Biochemist: The target is a DUF2188 domain-containing protein from Bacillus: MIKEYAVVPNKDENLWLVKLEDAAPAAQFGSRTAAVEEAEKMAKENKPSKVTVMDDNHEVIDEKLFQ

The starting design is a 92-residue minibinder: SRELINKIRELLEKIVNLLVNVFKISKKDAKEVRKLAEEIMDAVEKGEPGMQEEVVELVEEIVEIAGENATDEIQDLRNEIYLTLIRIQAAQ

Here is the predicted structure of the unmutated complex.
């Protein structure tokens, strides 16, 4: 099964979140770049995996597969 | 994973030490924080369904007790706990 990591905005707090699928914990970052770096690090550790990145409007702007 | 569970324990001990010994929260609040940390470790050790939600709720209670003392260092430690929980789930 492919592990799906998501980078999503929390606009109300000017934060970026890293989540795994529907899991409750959400790691918080001050920038999208920092969140993406951590999501990709975890995705590389747990292949096969995918990182989906959203913009401030919750629209998907990038998707990267790790195999 | 014993390593990841031990990491959560280490992170919780750092939070408790900051709140109790550095920020010197009240005796009542220190007792509650220690109780919550113990409950977190019990939930993580058991690893039953719903553990992730329970742990997040308990960690947020500790942060609420910290209040003004929820400095960047406390927030970073909370974040490390959440990253560790994500790694536990990813290993399943």
């Amino acid at each position: 099964m492919i592990k799906e990591y998501a980078v999503v905005p929390n606009k109300d707090e000017n934060l970026w979140l890293v989540k795994l699928e529907d899991a409750a914990p959400a790691a918080q970052f001050g920038s999208r770049t920092a969140a993406v770096e951590e999501a990709e690090k975890m995705a590389k550790e747990n292949k096969p995996s995918k990182v989906t990145v959203m913009d401030d409007n919750h629209e998907v702007i990038d998707e990267k597969l790790f195999q | 994973s014993r390593e990841l569970i031990n990491k959560i324990r280490e992170l919780l001990e750092k939070i408790v030490n900051l709140l109790v010994n550095v920020f010197k929260i009240s005796k009542k609040d220190a007792k509650e924080v220690r109780k919550l940390a113990e409950e977190i470790m019990d939930a993580v050790e058991k690893g039953e369904p719903g553990m992730q939600e329970e742990v997040v709720e308990l960690v947020e209670e500790i942060v609420e007790i910290a209040g003004e003392n929820a400095t960047d260092e406390i927030q970073d430690l909370r974040n490390e706990i959440y990253l560790t929980l994500i790694r536990i789930q990813a290993a399943q």

Where do they meet?

Structural biologist: Binder helices 3 and 4 cover a target loop containing Ala24 and Pro25. Helix 4 also reaches the target's strand residues Leu20 and Ala27 to Phe29, and a helix bearing Glu38, Met42 and Glu45. The structures and all effects on binding are computed, not measured.

Biochemist: What does Q52R do in binder helix 3?

Structural biologist: This candidate is expected to be a stronger binder and is carried forward. Glutamine rests against target Pro25; arginine does too, but also contacts Ala24 and hydrogen-bonds to its backbone. Its longer reach probably suits this loop. Binder Gln89 also gains a hydrogen bond to the backbone of target Leu20.

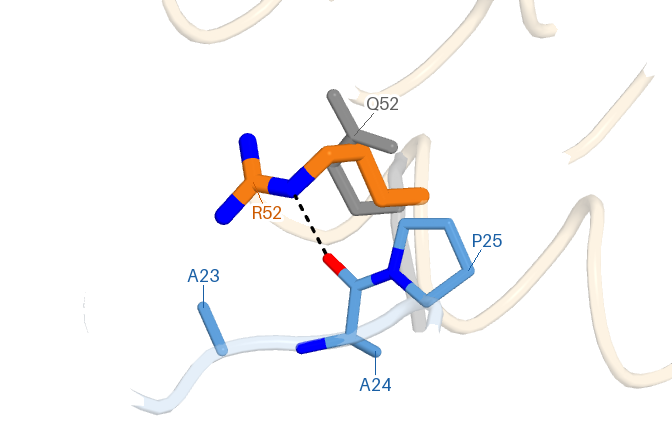
Q52R near target Ala23, Ala24 and Pro25, with the old side chain gray, the new one orange and target residues blue. Throughout, dashed lines are the polar contacts of just the one model drawn; the text follows the consensus of the predictions, so the two can differ.

Biochemist: And I86K/A91L, in helix 4?

Structural biologist: A much weaker binder is expected, with no reliable placement on the target. Binder Ile86 sits against target Leu20, Pro25 and Met42, whereas Ala91 only grazes target Asn46. A charge in that nonpolar patch is the likely problem, though both replacements arrive together.

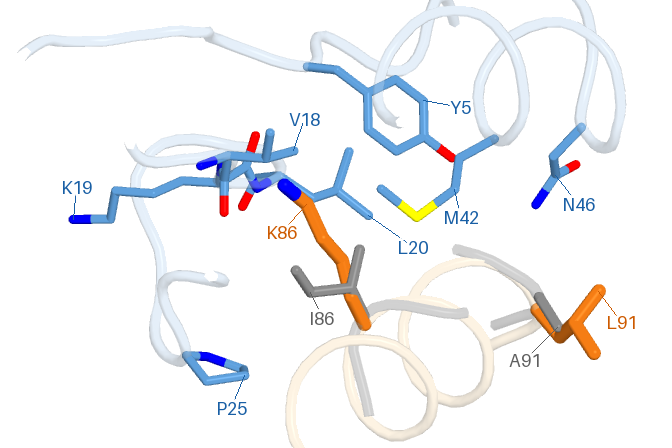
I86K/A91L overlaid on the earlier pose, near target Leu20, Pro25, Met42 and Asn46.

Biochemist: What about L83I/Q89G, in the same helix?

Structural biologist: It is expected to bind more weakly. Isoleucine, branching closer to the backbone, keeps leucine's contacts with target Glu38 and Met42 but loses Ala27 and Phe29. Glycine gives up the hydrogen bond to target Leu20, and binder Arg52 loses its loop contacts. Either replacement could be responsible.

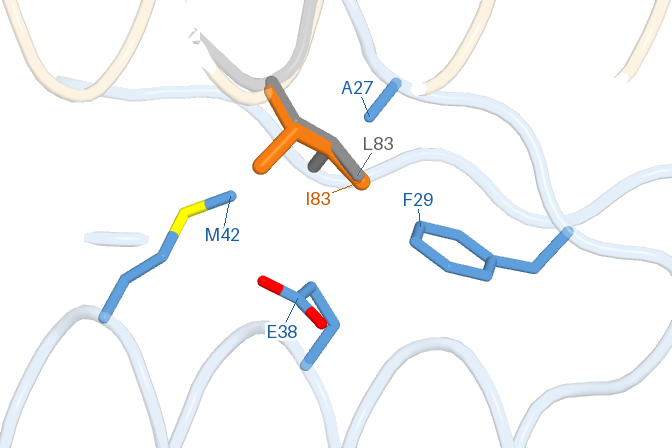
L83I near target Ala27, Phe29, Glu38 and Met42.

Biochemist: How does D42E/A91L fare?

Structural biologist: Expected to be a stronger binder, it becomes the best design so far. The contacts don't explain why: binder position 42, in helix 2, has no lasting target contact, and 91 still just brushes target Asn46. The result does point to I86K as the earlier problem.

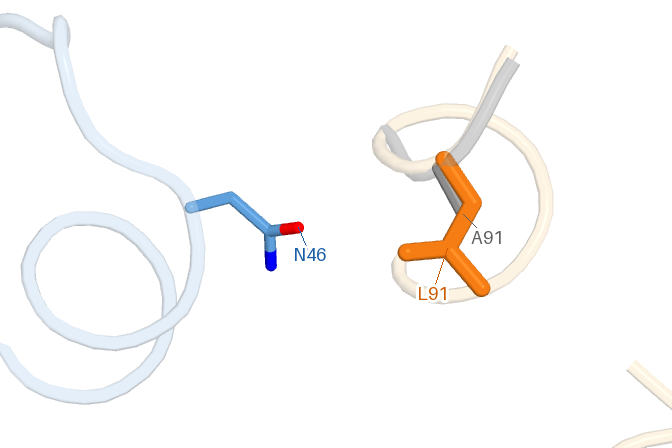
A91L near target Asn46.

Biochemist: And Y82D/L85I, in helix 4?

Structural biologist: The prediction is a far weaker binder, with no dependable pose. Binder Tyr82 and Leu85 both lie against target Pro25, with the tyrosine also reaching Ala27. A short, charged aspartate probably covers that surface poorly, though isoleucine's shape may contribute.

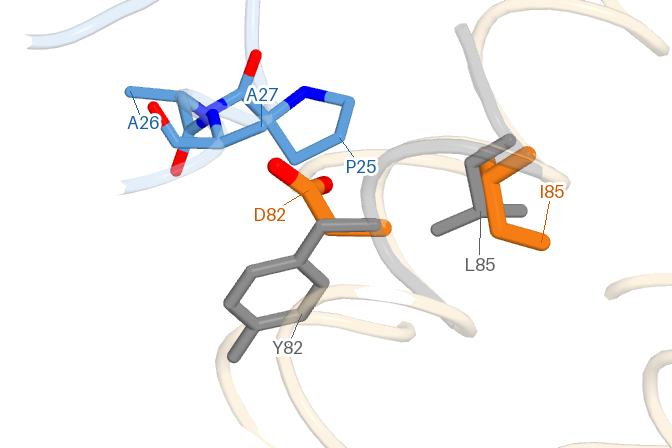
Y82D/L85I overlaid on the earlier pose, near target Pro25, Ala26 and Ala27.

Biochemist: What happens with N79M/R87I?

Structural biologist: Expected binding falls sharply, and the placement is uncertain. In helix 4, Asn79 hydrogen-bonds to the backbone of target Gln28, while Arg87 forms salt bridges with target Glu38 and Glu45. Nonpolar side chains cannot reproduce these interactions, which plausibly explains the loss.

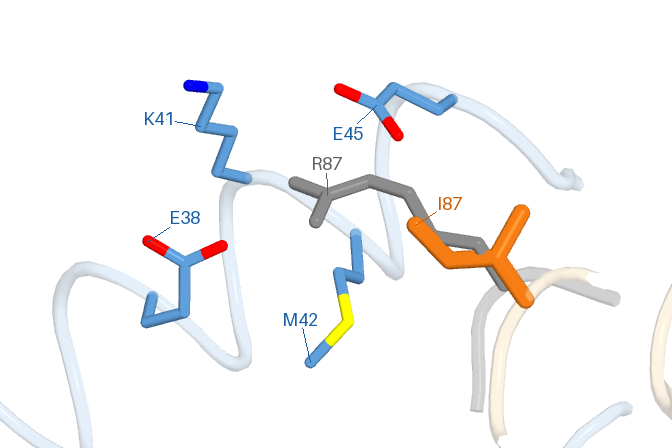
R87I overlaid on the earlier pose, near target Glu38, Lys41, Met42 and Glu45.

Biochemist: And R52S/I88M?

Structural biologist: That is expected to be a weaker binder. Serine still touches target Pro25 but seems too short for arginine's hydrogen bond to Ala24. Binder position 88, in helix 4, makes no persistent target contact either way, so suspicion falls on 52, without proof.

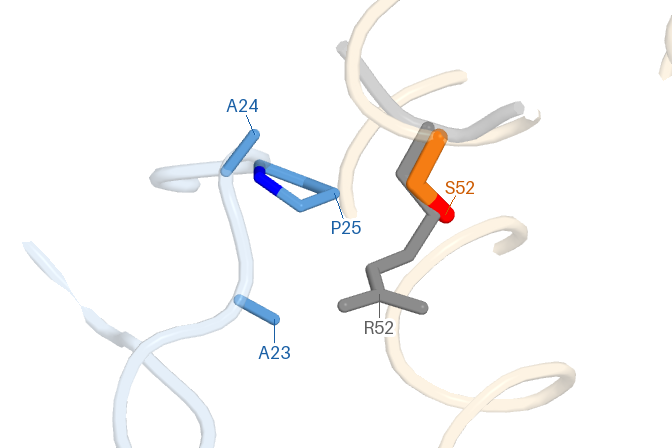
R52S near target Ala23, Ala24 and Pro25.

Biochemist: What about V56L/R78L?

Structural biologist: A much weaker binder is predicted, without a trustworthy pose. Val56, in helix 3, contacts target Pro25, while Arg78, in helix 4, only skims target Gln28. A larger residue at 56 might crowd the loop, but the two effects aren't separated.

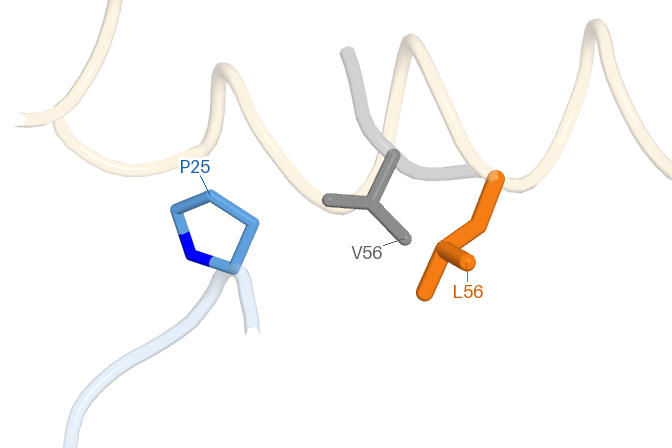
V56L overlaid on the earlier pose, near target Pro25.

Biochemist: And R52P alone?

Structural biologist: Weaker binding is expected. Proline cannot donate arginine's hydrogen bond and hardly reaches target Ala24 and Pro25. Binder Ile86 and Gln89 also lose target Leu20. New hydrogen bonds, from binder Gln89 to target Ala24 and binder Ala90 to target Asn46, apparently don't compensate.

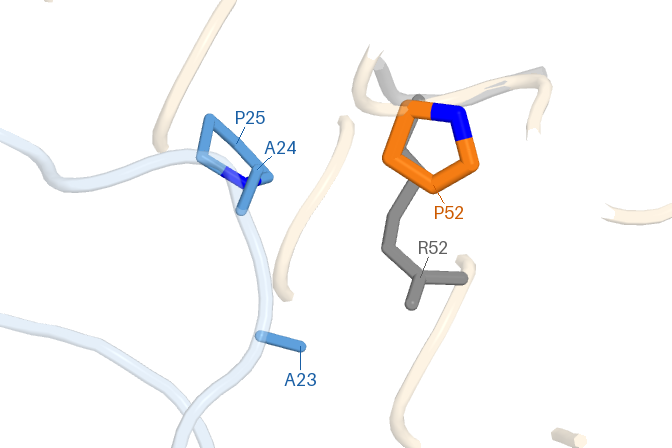
R52P near target Ala23, Ala24 and Pro25.

Biochemist: What does V56K do?

Structural biologist: It is expected to be a far weaker binder. Lysine still touches target Pro25, but binder Arg52 and Glu53 stop packing against target Ala24, and binder Ile86 loses Pro25. The long, charged side chain seems to disturb its neighbours' fit.

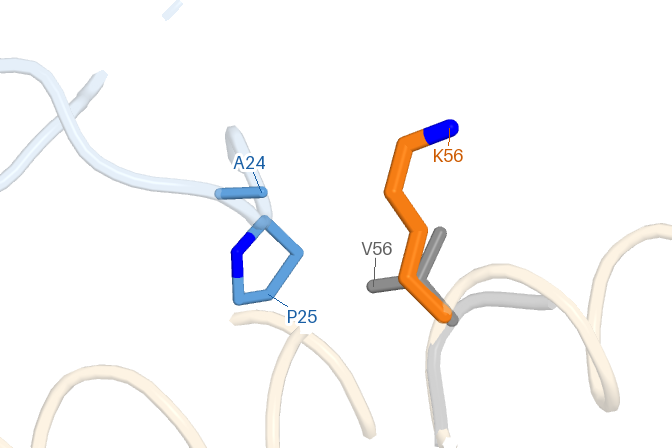
V56K near target Ala24 and Pro25.

Biochemist: How about R52K/R87L?

Structural biologist: Predicted binding is much weaker. Lysine keeps the positive charge and the contact with target Pro25, yet loses Ala24. Leucine forfeits both salt bridges and the contact with target Met42, merely grazing Asn46. Both losses probably matter.

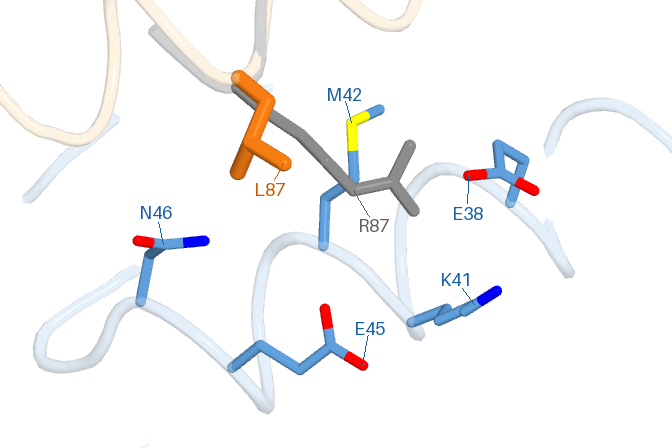
R87L near target Glu38, Lys41, Met42, Glu45 and Asn46.

Biochemist: And R52Q/L83Q?

Structural biologist: A weaker binder is expected. Restoring Gln52 undoes the earlier hydrogen bond to target Ala24. Binder Gln83 retains only target Met42, losing Ala27, Phe29 and Glu38. A polar amide probably suits that patch less than leucine, though its separate cost is unknown.

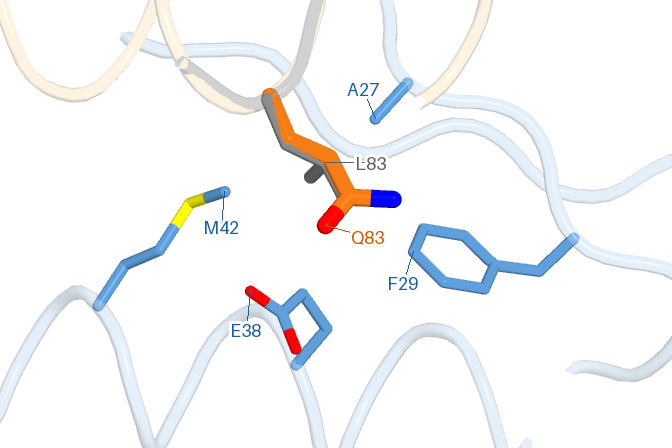
L83Q near target Ala27, Phe29, Glu38 and Met42.

Biochemist: What about R78N?

Structural biologist: This candidate is expected to be a stronger binder and becomes the best design so far. Arginine's glancing touch on target Gln28 disappears, and asparagine adds no lasting contact, so the contacts leave the gain unexplained.

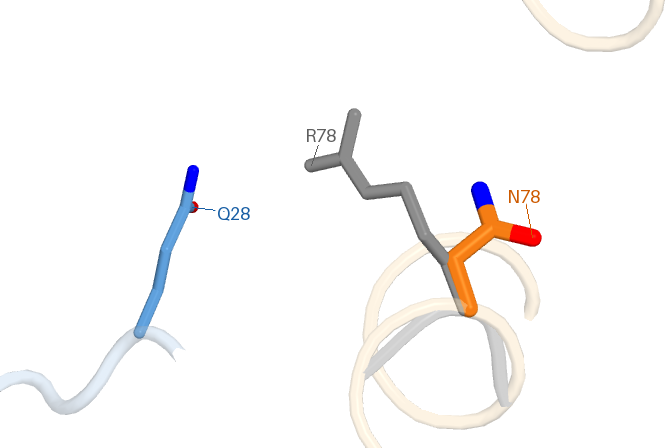
R78N near target Gln28.

Biochemist: And E53G, in helix 3?

Structural biologist: It is predicted to bind more weakly. Glutamate rests against target Ala24, which glycine scarcely reaches. Binder Arg52 also loses Ala24, and binder Ile86 loses target Leu20. Glycine may both remove packing and loosen the helix.

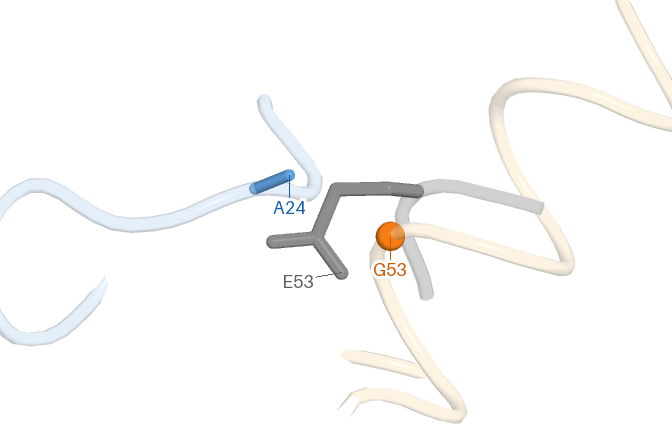
E53G near target Ala24.

Biochemist: How does V56K fare with binder Asn78 in place?

Structural biologist: Again a far weaker binder is expected, this time without a reliable pose. That reinforces the inference that compact valine suits target Pro25 better than lysine does.

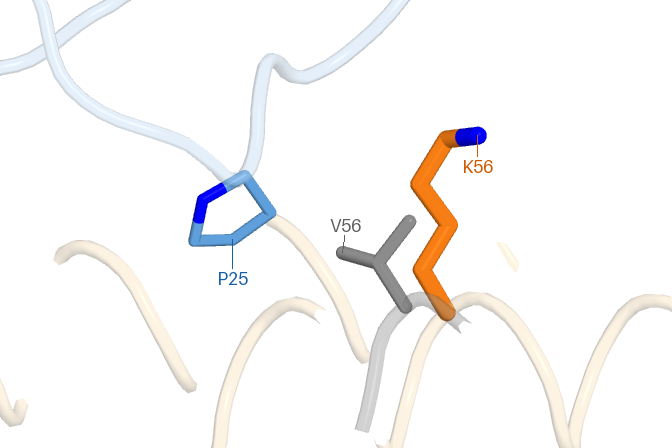
V56K overlaid on the earlier pose, near target Pro25.

Biochemist: And K27E/Y82F?

Structural biologist: Expected binding is about the same, so neither replacement is kept. Binder position 27, in helix 2, has no stable target contact either way. Phenylalanine preserves tyrosine's contacts with target Pro25 and Ala27, suggesting the hydroxyl is dispensable.

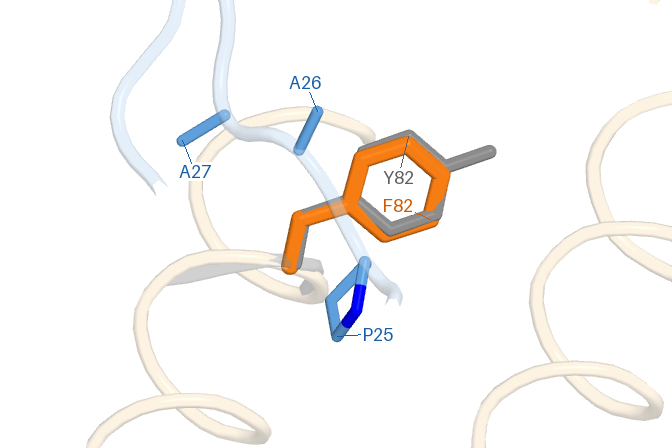
Y82F near target Pro25, Ala26 and Ala27.

Biochemist: Which design is best overall?

Structural biologist: The one carrying D42E/Q52R/R78N/A91L, expected to be a much stronger binder than the start, with a confidently predicted interface: SRELINKIRELLEKIVNLLVNVFKISKKDAKEVRKLAEEIMEAVEKGEPGMREEVVELVEEIVEIAGENATDEIQDLNNEIYLTLIRIQALQ

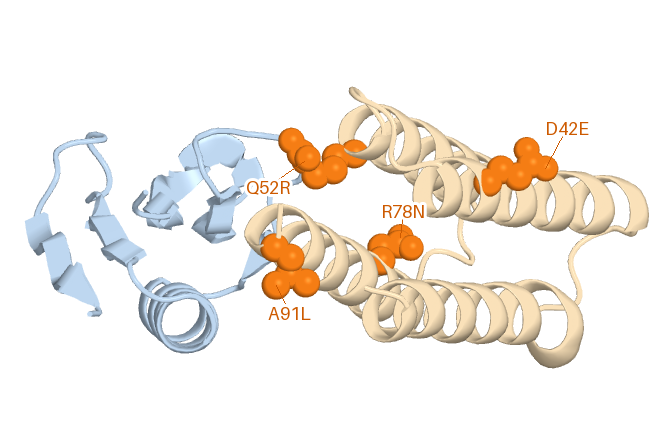
The final complex, with the target pale blue, the binder pale orange and side chains differing from the start as orange spheres.

Biochemist: So what does this target want from a binder?

Structural biologist: The predictions favor nonpolar cover around target Pro25, from binder Val56, Leu85, Ile86 and an aromatic ring at 82, with Leu83 extending it to target Phe29 and Met42. Around that core, they favor binder Arg52, Asn79 and Gln89 hydrogen-bonding to the target backbone, Glu53 resting against the loop, and Arg87 pairing with target Glu38 and Glu45. Several of these preferences rest only on paired replacements.

They argue against putting charge into the nonpolar patch, shortening binder Arg52 or Glu53, and trading the polar anchors for hydrophobic side chains.